Scientist: A loop tyrosine stands out at this site on signal peptidase I from Dactylosporangium.

The target sequence is: MALLVAGCVGSGGGEYTMPTDAMKPRFSAGQRFTAKPVAAGGYRPRAGDVVVFRAPDSWGRRGLSVARVVAVGGTVVACCDVDGSVTVDGVTLDEPYLGENSPIDATATVERCYGRRFGPVRVEPGHVFVMGDSRGISVDSRCKGTVPDDRIVAVVE

The starting minibinder, 63 residues long, is: MIDFREIYEKFAKLNGINPDDDFNRDALIEFIAGYLLKIGLSIEEVDKLMDEIYDFVDELYKR

The two are predicted to dock like this:
């Protein structure tokens, strides 16, 4: 399995392999990277963090995934403002890390995880809303839902 | 003339996964779309193909 779990990490080294380009330009498919392990229940959510996480069962996804925390519990995240940017609680989010983004008039659906416009989504307390940096290709919270904080296993430094 | 099966075979060779084995559907979708960008399609071109990418992957998983 070439998902993040099969690559470089289990319990030992904090080293991972990216299986896809979903985090481009930060990580390319096949790229190795390190992340700092988080003790069970020890993740303190911070927007902007790149995290390694074990998706909840509702995602239907085995192993570990990598994405960026775009919004934390208790906030409302949506796309888009007038310039095509994500907002959190109605405030434009500055996202200098983005790779390829979907066309501005494309709308994400719950069945197919591509598109620019989504939400608004109220992020449950104790959850985070995650997205890949390559917005045009990533399969993430836009269609899969939020991730419980206790599913975060490491934070990229 | 995009051959999604050829791209899937690259994914499977890279990851050591047989098409008939259990593997991550979402990762395959991301890999195909990312590969198309890598070989020079624009994000607009990839976006227009996303339904076909999903259809291909869903057929592999019998969805």
């Amino acid at each position: 399995m070439a998902l993040l779990v099969a690559g470089c990490v289990g319990s030992g080294g904090g080293e991972y392999t990216m299986p896809t380009d979903a985090m481009k330009p930060r990580f390319s498919a096949g790229q190795r990277f390190t992340a700092k392990p988080v003790a069970a229940g020890g993740y303190r959510p911070r927007a902007g963090d790149v995290v390694v996480f074990r998706a909840p069962d509702s995602w239907g996804r085995r192993g570990l995934s990598v994405a960026r925390v775009v919004a934390v519990g208790g906030t409302v995240v949506a796309c888009c403002d007038v310039d095509g940017s994500v907002t959190v609680d109605g405030v434009t989010l500055d996202e200098p890390y983005l790779g390829e983004n979907s066309p501005i008039d494309a709308t994400a659906t719950v069945e197919r995880c591509y598109g620019r416009r989504f939400g608004p989504v109220r992020v449950e307390p104790g959850h985070v809303f995650v997205m890949g940096d390559s917005r045009g290709i990533s399969v993430d919270s836009r269609c899969k839902g939020t991730v419980p904080d206790d599913r975060i296993v490491a934070v990229v430094e | 003339m995009i051959d999604f099966r050829e791209i899937y075979e690259k994914f499977a060779k890279l990851n050591g996964i047989n098409p008939d084995d259990d593997f991550n559907r979402d990762a395959l979708i991301e890999f195909i779309a990312g590969y198309l960008l890598k070989i020079g399609l624009s994000i607009e071109e990839v976006d227009k193909l996303m339904d076909e990418i999903y259809d291909f992957v869903d057929e592999l998983y019998k969805r």

How do they meet?

Colleague: Binder helix 2 lies against target T20, I137 and V139, while helix 3 meets target R112 and that tyrosine, Y114. All structures and outcomes here are computed, not measured.

Scientist: Do N24→D in a binder loop, with D47→F and M50→Y in helix 3, loosen the hold?

Colleague: No, the predicted hold is firmer, and all three replacements carry forward. D24 settles against target A6 and R61. Where D47 meets only target P103, F47 also reaches S102, A106, Y114 and G136. Y50 adds a hydrogen bond to the target's G136 backbone. Any of these could contribute.

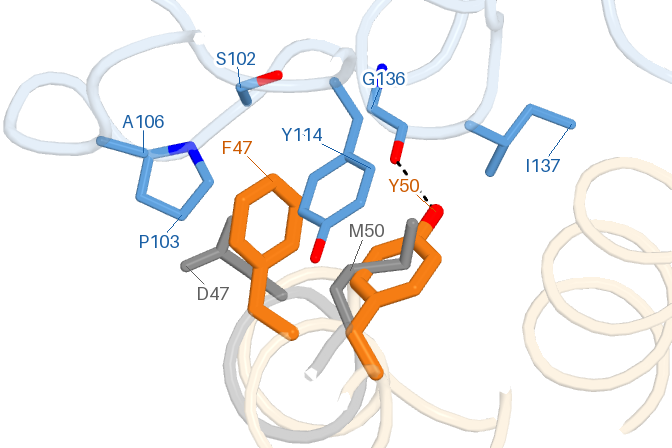
D47→F and M50→Y beside target P103, Y114 and G136, with old side chains gray, new ones orange and target residues blue. These views use one predicted model apiece and draw its polar contacts as dashes; some don't hold up in repeat predictions, and the text doesn't count them.

Scientist: How do L14→E in helix 1 and Y50→F affect the favourability of binding?

Colleague: It is predicted to fall. E14 gives up leucine's packing on target A29 and G30. F50 still meets target Y114 but lacks the hydroxyl that bonds to G136.

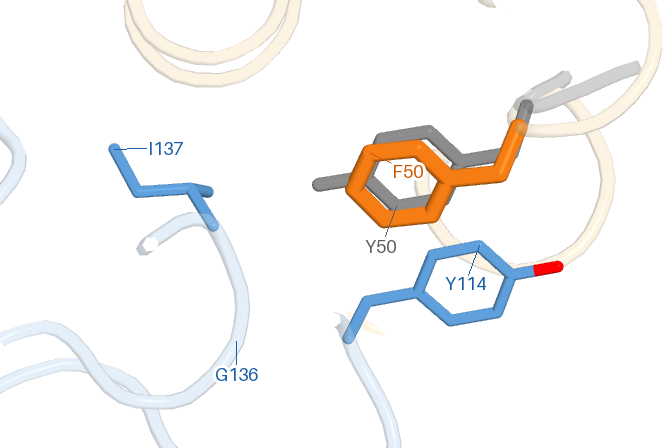
Y50→F beside target Y114, G136 and I137.

Scientist: Would you keep I17→F in a loop with D26→M in helix 2?

Colleague: Drop them; predicted binding suffers. Position 17 has no stable contact either way. Uncharged M26 loses the salt bridge to target K144 and the packing on R61, which is the likelier cause.

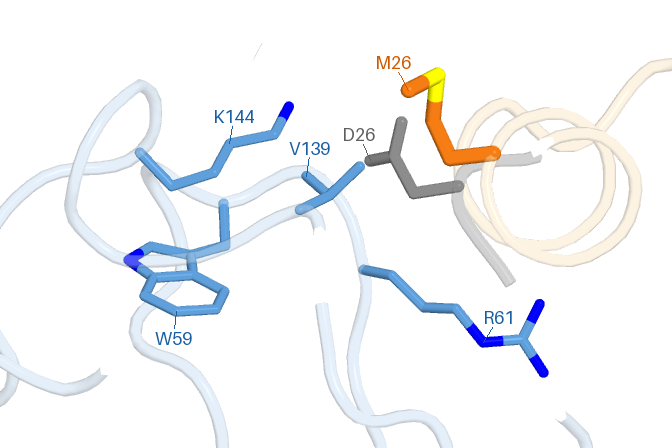
D26→M beside target R61, V139 and K144.

Scientist: Do F31→V in helix 2 and F47→E reduce the hold?

Colleague: Yes, the modelled hold is far weaker. The smaller V31 loses target A29, and E47 retains only target P103 and A106. A carboxylate probably substitutes poorly for a ring on this uncharged patch.

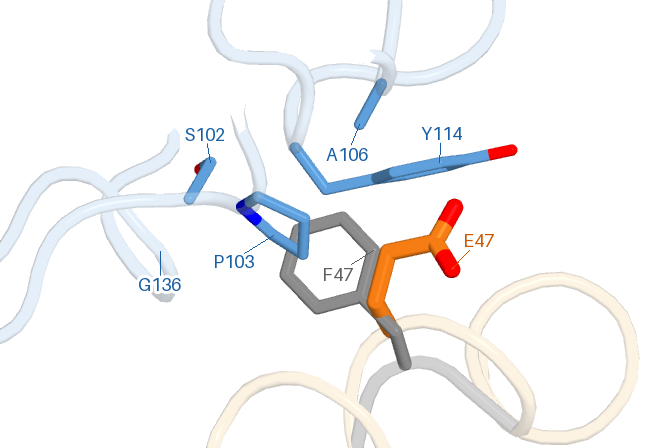
F47→E beside target P103, A106 and Y114.

Scientist: How favourable is binding with F47→D and Y50→M?

Colleague: Less so than in the best design so far, by prediction. Restoring these starting residues leaves position 47 touching only target P103 and removes the bond to G136. Since D24 stays, the aromatic pair evidently matters, though their separate shares are unknown.

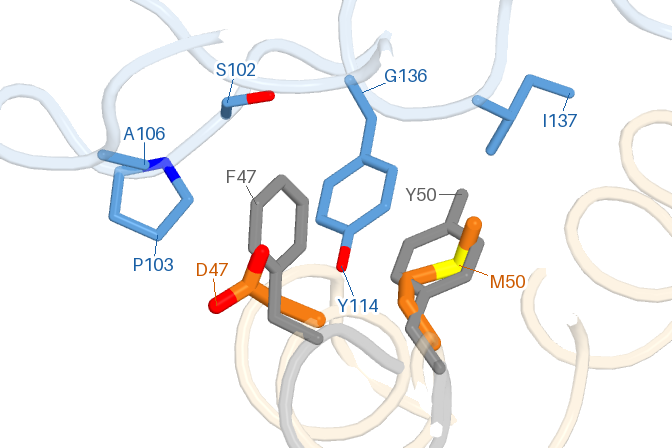
F47→D and Y50→M beside target P103, Y114 and G136.

Scientist: Keep or drop F11→Q and L14→I in helix 1, with F31→Y?

Colleague: Drop them; computed binding weakens. Q11 loses a faint touch on target P19, and I14 leaves target A29 and G30, perhaps because it branches differently. Y31 preserves phenylalanine's contacts.

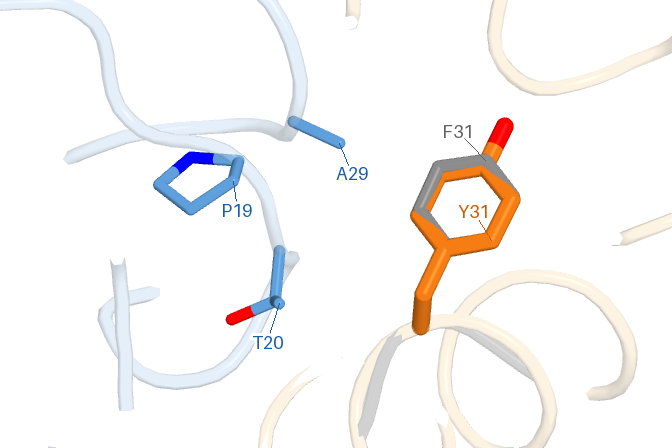
F31→Y beside target P19, T20 and A29.

Scientist: Do P19→L in a binder loop and K38→R in helix 2 weaken the grip?

Colleague: No, the predicted grip tightens, making this the best design so far, and both carry forward. Binder position 19 has no lasting contact either way. K38 only grazes the like-charged target K24, whereas R38 forms a salt bridge with target D21. Arginine's reach plausibly helps, although neither replacement is tried alone.

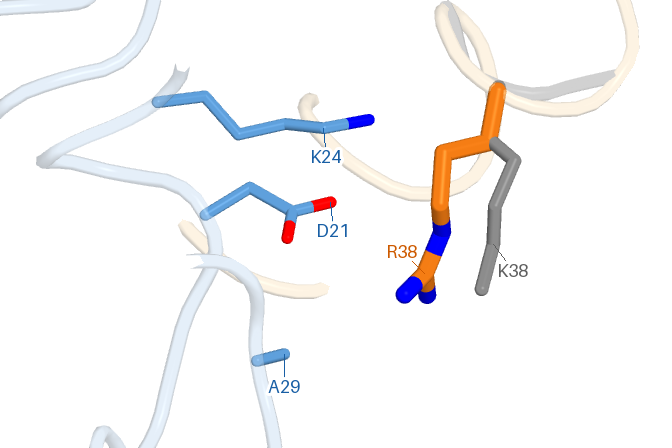
K38→R beside target D21 and K24.

Scientist: What do D22→P in a loop and D58→K in helix 3 do to favourability?

Colleague: It goes down in the prediction. Position 58 has no persistent contact before or after. P22 loses a light touch on target R62, and nearby binder D24 loses its packing on target R61 and its bond to R62's backbone. Proline may constrain the loop awkwardly.

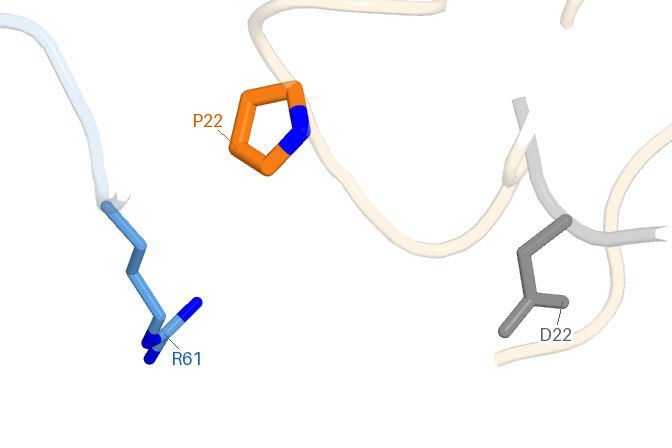
D22→P near target R61, with the old binder laid onto the new pose.

Scientist: Would you keep N15→L with I43→M, in helices 1 and 3?

Colleague: Drop them; predicted binding suffers greatly. L15 loses asparagine's packing on target P19, and M43 trades target E100 and G136 for L4, Y114 and I137. The binder shifts, so these new contacts may simply reflect a poorer seating.

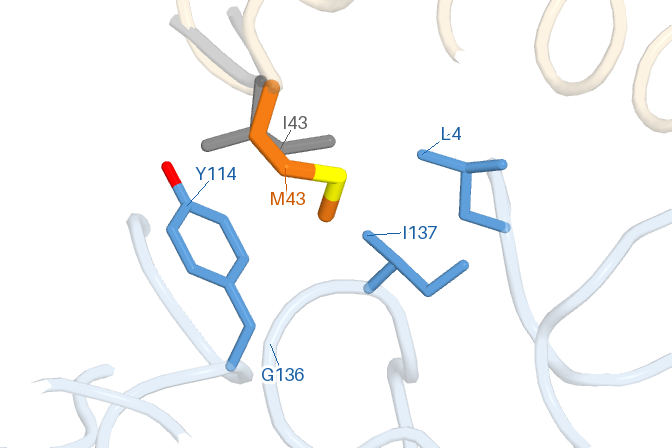
I43→M near target L4, Y114 and I137, with the old binder laid onto the new pose.

Scientist: Does pairing D22→P with I43→M loosen the hold?

Colleague: Yes, the computed hold is reduced. Here M43 keeps target E100 and G136, so methionine need not displace the binder. However, binder L14 loses its packing and D24 no longer rests on target R61, again casting suspicion on the proline.

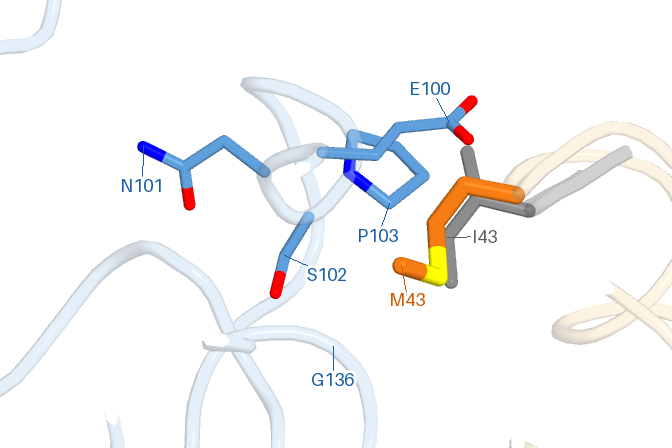
I43→M beside target E100 and G136.

Scientist: How does favourability respond to Y35→N and L37→I in helix 2, plus F47→L?

Colleague: It is predicted to fall sharply. N35 loses a glancing contact with target D21, I37 leaves target E100, and L47 retains only target Y114. The binder also moves. Being hydrophobic seems insufficient without the matching shape.

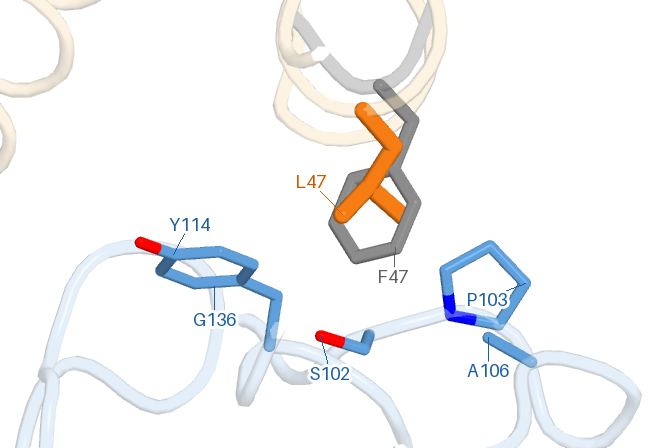
F47→L beside target P103, A106 and Y114.

Scientist: Keep or drop the loop replacements M1→G, I17→R and D22→P?

Colleague: Drop them; modelled binding weakens. None of the new residues steadily touches the target. Binder D24 loses its bond to target R62, and binder I43 leaves target E100, so the effect may be indirect.

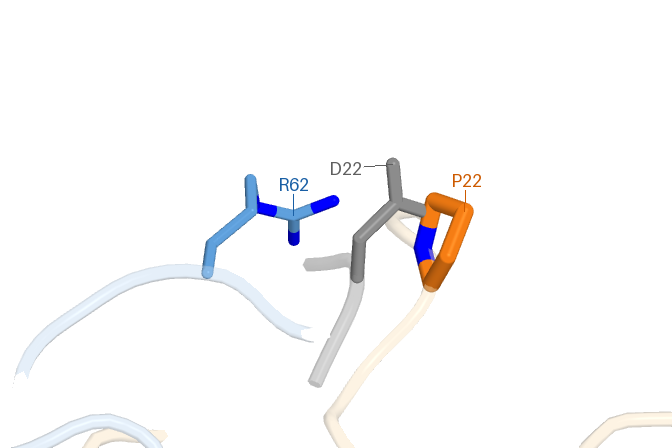
D22→P near target R62.

Scientist: Do N15→S, F31→M and, in helix 2, G34→R reduce the hold?

Colleague: Yes, the predicted hold is much weaker. The binder cannot be placed reliably, so its new contacts are unknown. Beforehand, N15 meets target P19, F31 meets target T20 and A29, and G34 skims target D21 and I137. Arginine might not fit in glycine's space.

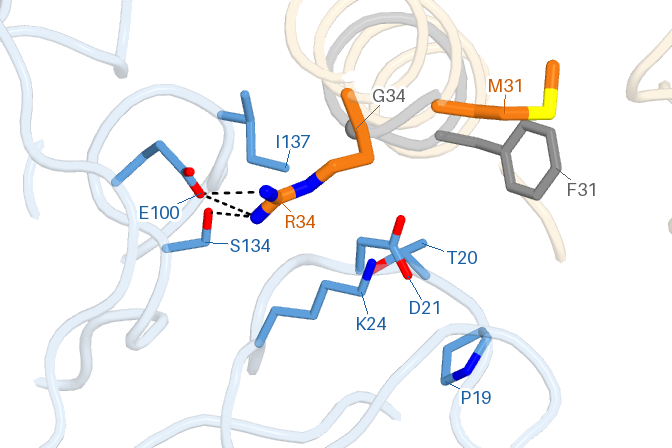
G34→R and F31→M near target T20, D21 and I137.

Scientist: How do I43→D and F47→M change the favourability of binding?

Colleague: It drops steeply in the prediction. D43 replaces packing on target E100 and G136 with a negative charge near E100, which probably repels it. M47 covers only target P103 and Y114 of the ring's patch.

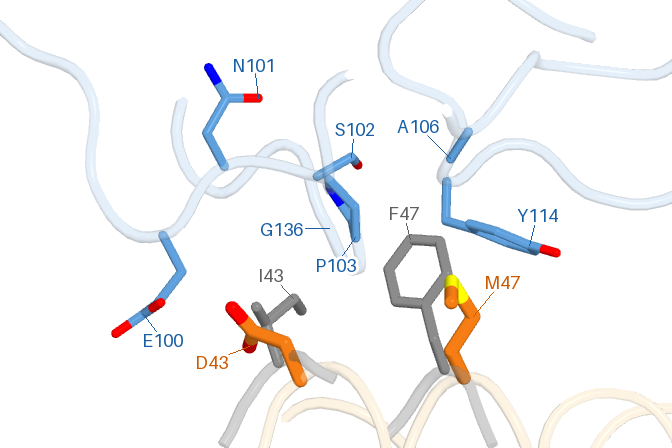
F47→M and I43→D beside target E100, P103 and Y114.

Scientist: Would you keep a design with D24→N, L37→F and Y50→F?

Colleague: Drop it; expected binding is far poorer. Neutral N24 loses the salt bridge to target R61 and the bond to R62's backbone, while F50 cannot bond to target G136. F37 gains target I137, but binder I43 loses its packing, perhaps through crowding.

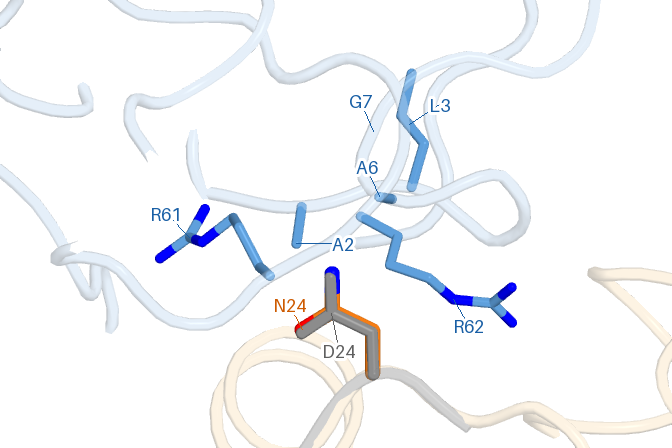
D24→N beside target R61 and R62.

Scientist: Do I43→E, F47→L and Y54→W, all in helix 3, weaken the grip?

Colleague: Yes, greatly, according to the prediction. E43 still touches target E100 but brings a like charge to it. L47 keeps only target A106, and the bulkier W54 loses tyrosine's packing on target R112 and Y114.

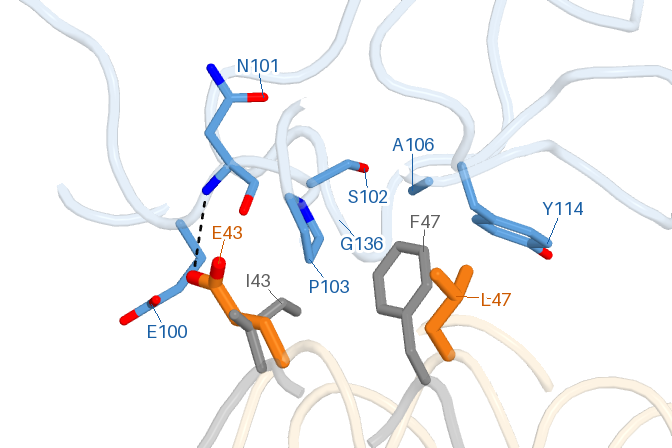
F47→L and I43→E beside target E100, A106 and Y114.

Scientist: What happens to favourability with F23→L in a loop and Y50→R?

Colleague: The computed decline is large. L23 loses a slight touch on target R62. R50 exchanges the bond to target G136 for backbone bonds to T107, R112 and C113. Meanwhile, binder F47 loses target S102 and G136, and binder R25 sits near the positive target R112 and K144. Those costs may outweigh the new bonds.

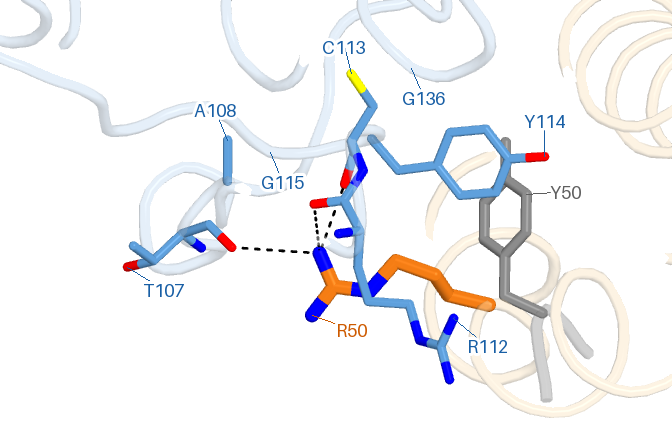
Y50→R beside target T107, R112, C113 and Y114.

Scientist: Keep or drop E30→S and F31→W in helix 2?

Colleague: Drop them; predicted binding suffers badly. E30 forms a salt bridge with target R61 and hydrogen bonds with T20 and the V139 backbone. The short S30 bonds only to the backbone of target I137. W31 loses target A29, and binder L14 also comes away.

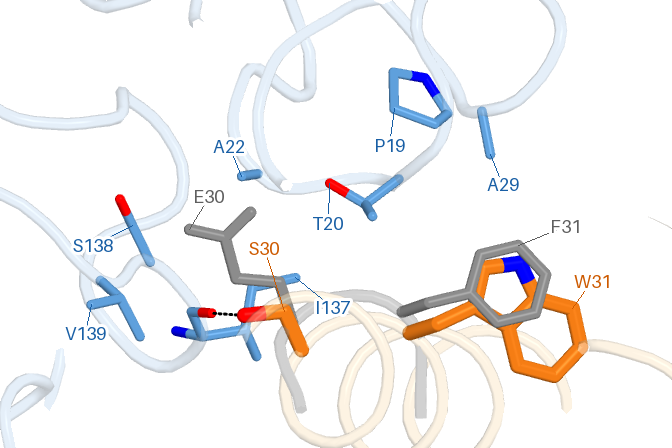
E30→S and F31→W beside target T20, A29, I137 and V139.

Scientist: Which design is best overall?

Colleague: The one carrying P19→L, N24→D, K38→R, D47→F and M50→Y. It is predicted to bind better than the start, with a confidently modelled interface.

Its sequence is: MIDFREIYEKFAKLNGINLDDDFDRDALIEFIAGYLLRIGLSIEEVFKLYDEIYDFVDELYKR

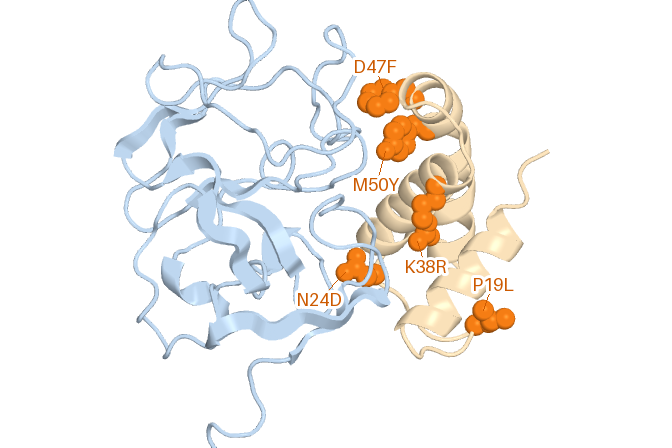
The final complex, with the target pale blue, the binder pale orange and side chains that differ from the start as orange spheres.

Scientist: What does this target want from a binder?

Colleague: The predictions favour aromatic residues around target Y114: F47 for broad packing, Y50 with its hydroxyl on target G136, and Y54 against target R112. They also favour complementary charges, with binder D24 and E30 at target R61, D26 at target K144, D51 at target R112, and R38 at target D21. Binder L14, N15, F31, A33, L37 and I43 complete the packing.

They disfavour acids at binder positions 14, 43 and 47, smaller side chains at 47, proline at 22, loss of the acids at 24, 26 and 30, and possibly bulk at 34. Because the replacements come in groups, each single-position preference remains an inference.